# A helical minibinder against ribonuclease P protein component 4

The binder covers a mixed surface on ribonuclease P protein component 4 from Thermoplasmata. Strands supply a patch of isoleucines, helices add histidines and charged side chains, and loops expose a tyrosine, prolines, leucines and backbone groups. The binder, 75 residues long, meets this surface with its first two helices.

Target sequence: MSKRKISKKMIQIITQKRIRTLFSLAESKVKQKDITLANRYIIHARNLSMKNVSPIPHDLKHKYCKYCYSYLYPQLTCRIRINHGRIIKQCFHCKKITRIPLK

Starting binder sequence: SPNLILNILFEIFQPHVEVAKSKKEKLRIIKVYSRIFKKLYKRYIRRAKSKKIKRSLKRLKKRQMKIIKRTRRAV

Computed backbone of the complex, before any changes:
Amino acid sequence: MSKRKISKKMIQIITQKRIRTLFSLAESKVKQKDITLANRYIIHARNLSMKNVSPIPHDLKHKYCKYCYSYLYPQLTCRIRINHGRIIKQCFHCKKITRIPLK
Amino acid sequence: SPNLILNILFEIFQPHVEVAKSKKEKLRIIKVYSRIFKKLYKRYIRRAKSKKIKRSLKRLKKRQMKIIKRTRRAV
Repeated sequence: MSKRKISKKMIQIITQKRIRTLFSLAESKVKQKDITLANRYIIHARNLSMKNVSPIPHDLKHKYCKYCYSYLYPQLTCRIRINHGRIIKQCFHCKKITRIPLK
Repeated sequence: SPNLILNILFEIFQPHVEVAKSKKEKLRIIKVYSRIFKKLYKRYIRRAKSKKIKRSLKRLKKRQMKIIKRTRRAV
């Protein structure tokens, strides 16, 4: 039987590292045009985040659609427009729009 | 967080340039983003509440602008 003394802080550190690795893999696969596998990595990262109560970092949340959870890579899986001090991202999968304010 | 916004914008910028199909489109994208970055750096540095935050923003600006210039040169 394994030792049971993995601290909550250690679990958070390991989980965050794994989340970042999954996002890196998703990016690699979307660039290879394997959108299905890229999206599977996002599903895995979200499941790991929920299981370990370890939120996906804010700097990564913009990389997937908050409505359909597709991995968003500019001009491959979402359209990027810049309008009046905002970045407008439109997901190609679900067509929904997310605005990133630049104020 | 200003640093977070600048980093998010930077992570949108690089793929946007990378996937553009022509040199003209790449240069147009770089010009648009560069203008936005310069405006945000000025705004966020002006609004910084401490010398430490201001230094961090100036360091980030230097790093990001160096890469933007390199990206433009490589087109």

All structures and binding effects described here are computed, and none is measured. Each design is compared with its parent, the best design up to that point.

## The hydrophobic contacts of the two helices

I8L ranks about level with the starting design. Isoleucine at this site on the binder's first helix packs against target H62, and leucine also reaches I87 and I100. Elsewhere, binder L4 loses touch with target D59 and binder E11 loses its hydrogen bond to H62, which may offset the extra packing.

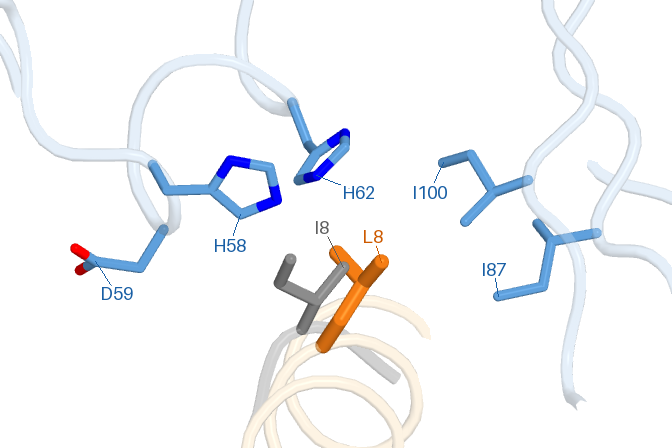
The I8L substitution beside target H58, D59, H62, I87 and I100, with the old side chain gray, the new one orange and target residues blue. The close-ups each come from a single predicted structure, whose polar contacts are dashed; the text goes by what most predictions agree on, which may be fewer bonds.

L40M, on the second helix, also leaves the ranking unchanged. Both side chains rest on target L102, and binder L9 now touches that residue too. Either nonpolar group seems adequate, and the starting design remains the parent.

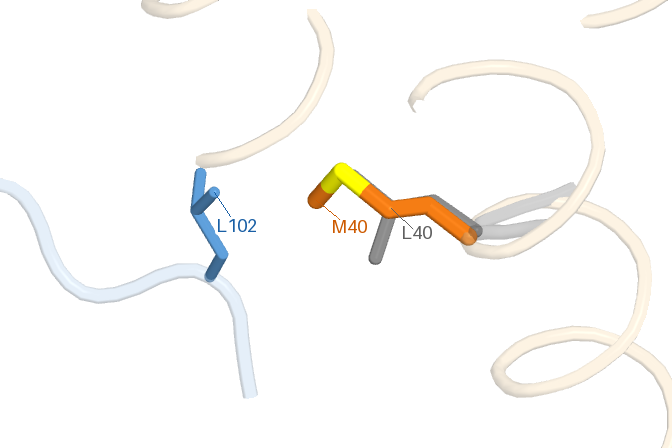
The L40M substitution beside target L102.

## The first helix between target H62 and Y73

With P15R, the design ranks about the same. Arginine keeps the proline's packing against target Y73 and P74 and adds a salt bridge to target E27, but brings its positive charge close to K63. The hydrogen bond from binder E11 to target H62 disappears, as does the packing of binder H16 on target I80. Gains and losses may cancel.

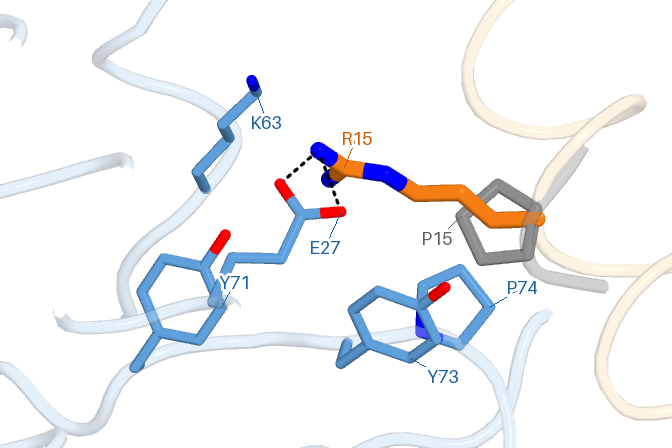
The P15R substitution among target E27, K63, Y71, Y73 and P74.

P15G ranks higher and becomes the parent. Glycine only grazes target Y73 and P74, where proline packs. Binder E18 gains packing against target K31, while binder H16 leaves target I80 and binder R43 loses its hydrogen bond to the L102 backbone. These contacts do not explain the gain. Proline strains a helix, but arginine removes it too without benefit, so glycine's small size may be what helps the helix settle against the target loop.

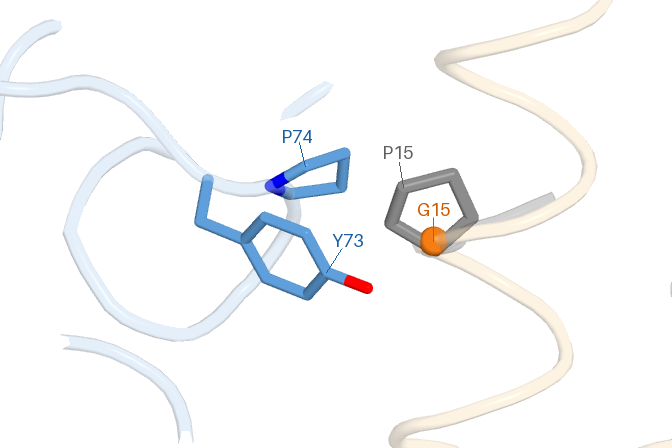
The P15G substitution beside target Y73 and P74.

Adding E11D gives a higher-ranking design, which is carried forward. In the glycine-containing parent, binder E11 makes only a salt bridge to target K63. Aspartate keeps that bridge, and also packs against and hydrogen-bonds to target H62. Being one methylene shorter, it probably holds the same charge where it can serve both neighbors.

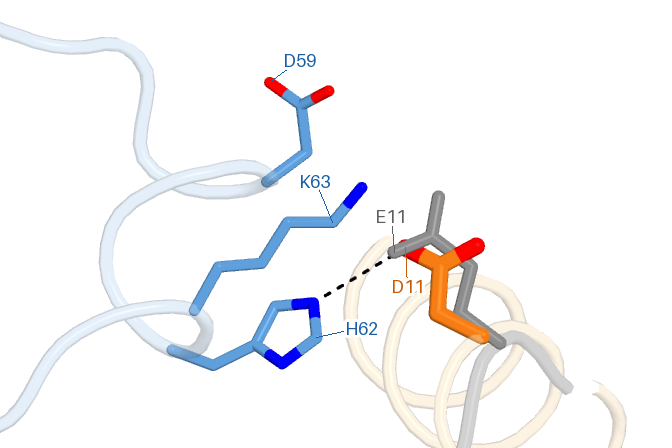
The E11D substitution near target D59, H62 and K63.

E18D makes no appreciable difference to the ranking and is not kept. Glutamate at this binder position packs against target K31, forms a salt bridge with it and hydrogen-bonds to Y73. Aspartate retains only the hydrogen bond. The lysine contact thus appears dispensable, as exposed salt bridges often are because water competes for both charges.

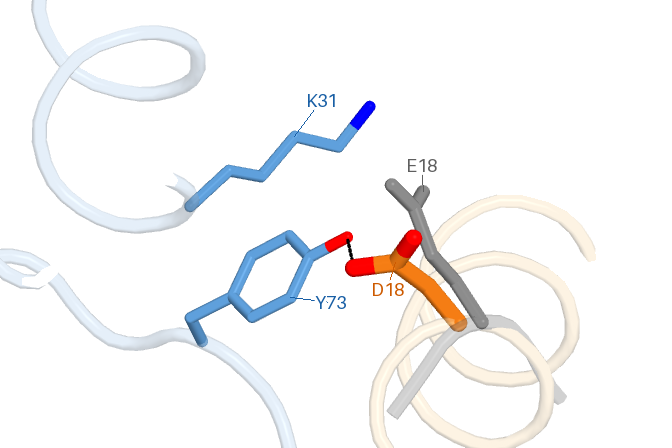
The E18D substitution beside target K31 and Y73.

## The end of the target chain

Y44W ranks alongside the parent. The binder's tyrosine, on the second helix, packs against target K103 and hydrogen-bonds to the backbone of L102 and K103. Tryptophan packs against both but keeps only the K103 bond. Binder H16 regains target I80, while binder I5 loses L102. The larger ring seems merely to trade contacts, and tyrosine stays.

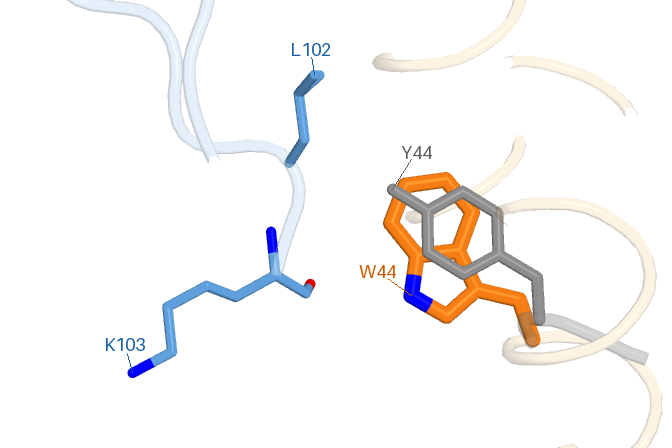
The Y44W substitution beside target L102 and K103.

## The target loop from Y73 to L76

The double substitution E18D/V19T ranks higher, and both changes pass into the new parent. Aspartate again gives up target K31 and keeps the hydrogen bond to Y73, this time also packing on the ring. Binder V19 packs against target Y73, Q75 and L76, whereas threonine keeps only Y73 and adds a hydrogen bond to the P74 backbone.

Threonine is shaped much like valine but has a hydroxyl, well suited to an exposed loop backbone. Since E18D alone is neutral, the gain probably depends on V19T, although it may need both substitutions together.

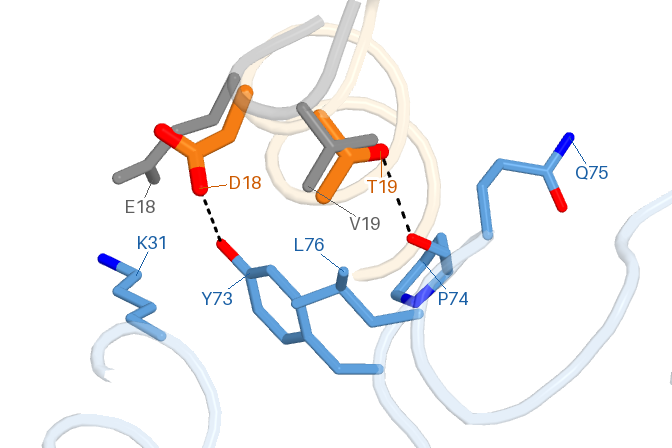
The E18D/V19T substitutions among target K31, Y73, P74, Q75 and L76.

## The isoleucine patch and its margins

I12M ranks lower. Binder I12, on the first helix, packs against target I80 and I87, and methionine keeps both while extending to K89. No contact is lost that would account for the decline. A long, flexible chain may fit this patch less snugly than a compact, branched one.

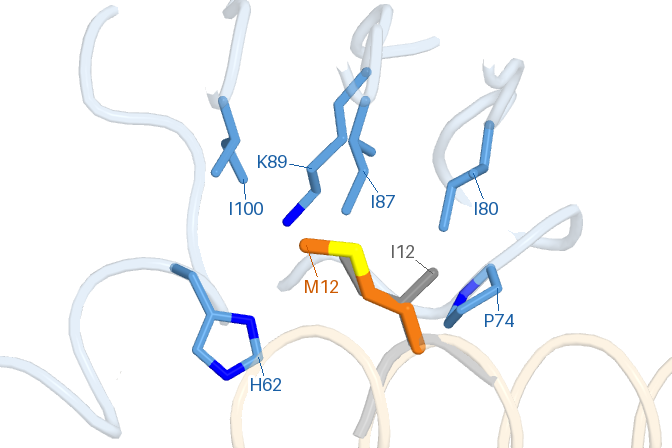
The I12M substitution among target H62, P74, I80, I87, K89 and I100.

For I12L, the ranking holds steady. Leucine covers the same two target isoleucines without reaching K89, consistent with a preference for branched aliphatic groups. The parent keeps its isoleucine.

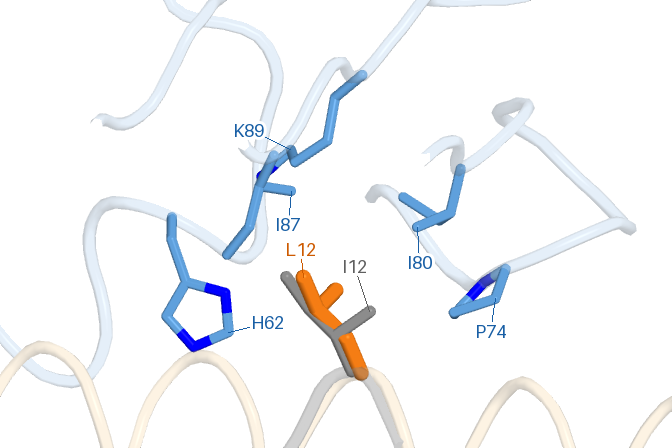
The I12L substitution among target H62, P74, I80, I87 and K89.

V32I neither raises nor lowers the rank. Binder V32, on the second helix, touches target I82 in the starting complex but has no persistent target contact in the current parent. The longer isoleucine finds none either.

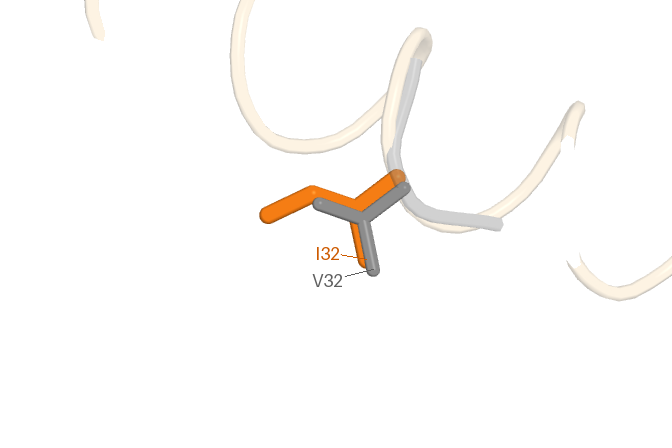
The V32I substitution, with no target residue near enough to show.

One turn along that helix, I36Y ranks on a par with the parent. Tyrosine packs against target I82 just as isoleucine does, and its ring and hydroxyl gain no further partner.

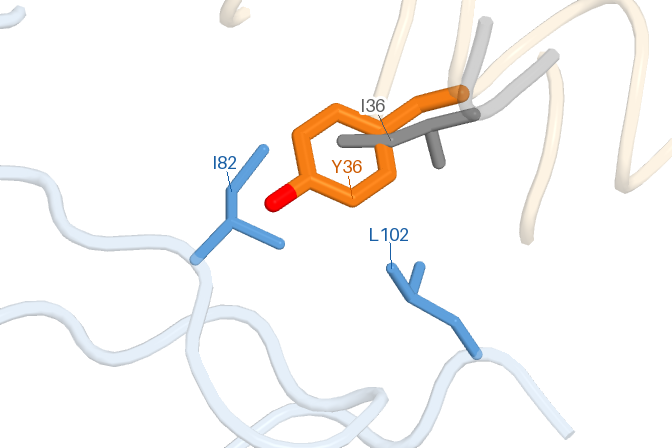
The I36Y substitution near target I82 and L102.

Q14L, back on the first helix, produces no real shift in rank. Neither glutamine nor leucine makes lasting contact with the target, so the added hydrophobicity apparently has nothing to act on.

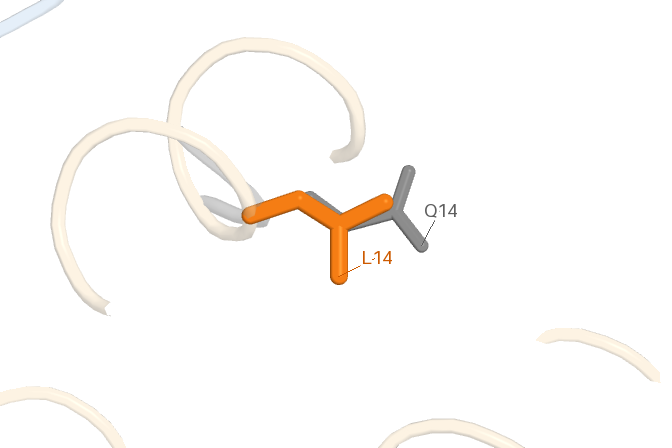
The Q14L substitution, with no target residue close enough to draw.

The I36N design also ranks with its parent. The small, polar asparagine hardly reaches target I82, against which isoleucine packs. With both tyrosine and asparagine tolerated, this contact probably contributes little to predicted binding. None of these substitutions is retained.

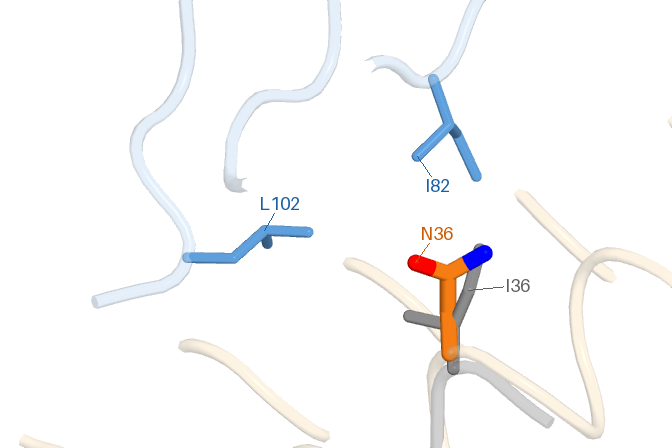
The I36N substitution near target I82 and L102.

## Around target L102

I5K/R43Y, with one substitution on each helix, ranks about the same. Binder I5 packs against target L102, and lysine keeps that contact while packing on P101 and hydrogen-bonding to its backbone. Tyrosine exchanges the hydrogen bond from binder R43 to the L102 backbone for packing on K103.

Binder L9 and L40 also gain contact with target L102 and K103, respectively, while binder Y44 loses its packing on K103. The contacts look redistributed, and the effects of the two substitutions cannot be separated. Neither is kept.

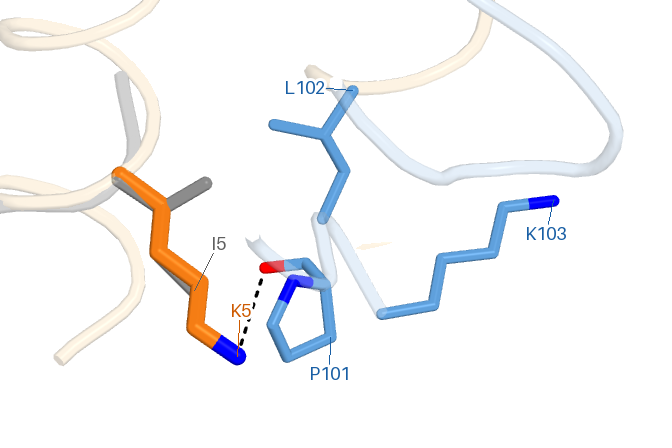
The I5K substitution beside target P101, L102 and K103.

L9I leaves the rank where it is. Isoleucine preserves the binder leucine's packing on target I87 and adds L102, but binder I5 loses L102. One nonpolar contact appears to replace another, and the parent stands.

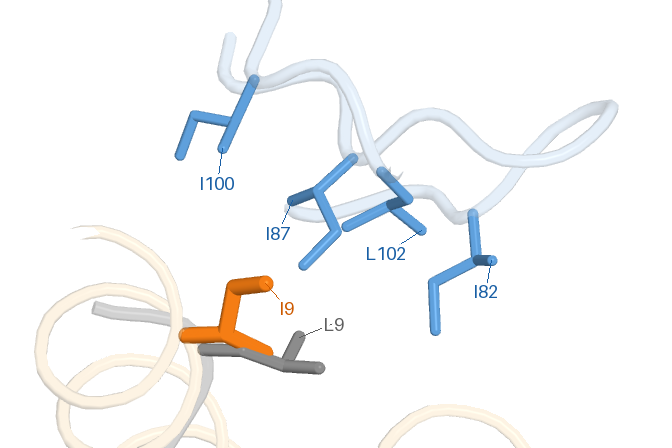
The L9I substitution among target I82, I87, I100 and L102.

## The backbone of target P74

T19E ranks far lower. Binder T19 packs on target Y73 and hydrogen-bonds to the P74 backbone, but with glutamate no reliable binding arrangement is predicted, so there are no new contacts to compare. Glutamate is longer than valine or threonine, is charged, and cannot normally donate a hydrogen bond to a backbone carbonyl. Any of these properties could make it a poor fit against this loop.

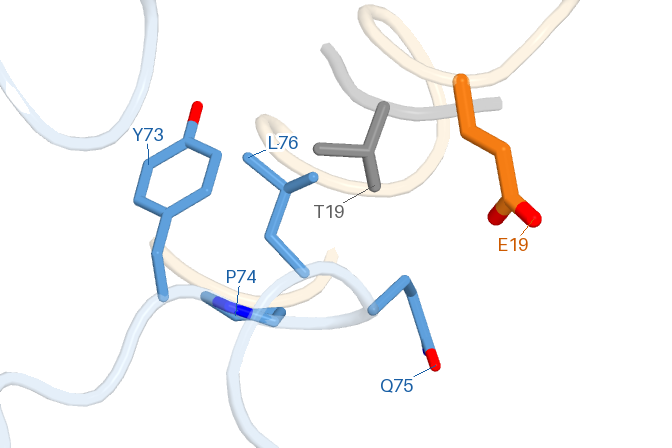
The T19E substitution beside target Y73, P74, Q75 and L76.

## The interface as a whole

The best design carries E11D/P15G/E18D/V19T, all on the first helix. It ranks far higher than the starting design, and its interface is predicted with confidence.

Final binder sequence: SPNLILNILFDIFQGHVDTAKSKKEKLRIIKVYSRIFKKLYKRYIRRAKSKKIKRSLKRLKKRQMKIIKRTRRAV

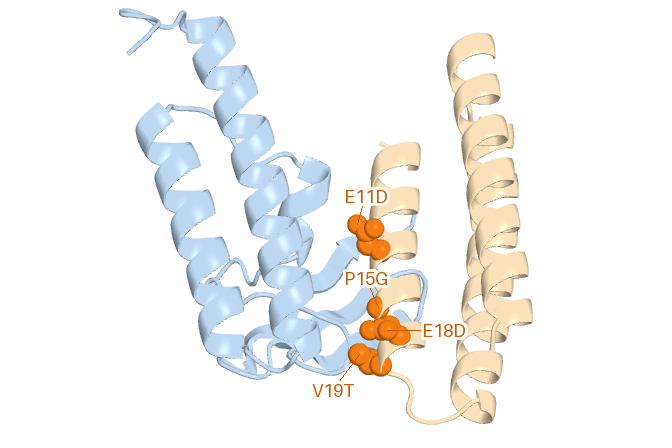
The final complex, with the target pale blue, the binder pale orange and side chains that differ from the start as orange spheres.

The predictions favor a first helix that combines compact nonpolar packing with short polar side chains. Binder position 12 suits isoleucine or leucine against target I80 and I87, flanked by branched aliphatic residues at 8 and 9. Position 11 favors aspartate, which engages target H62 and K63. Along the target's Y73 loop, the preferred arrangement is glycine at binder position 15 and threonine at 19, with aspartate at 18 bonding to Y73 and H16 bonding to target Q75.

The second helix appears more permissive. Binder Y33 and I36 cover target I82, and L40, R43 and Y44 meet the end of the target chain, but no substitution tried on this helix brings a gain. The modelled choices to avoid are methionine at binder position 12, proline or arginine in place of glycine at 15 and, above all, glutamate at 19.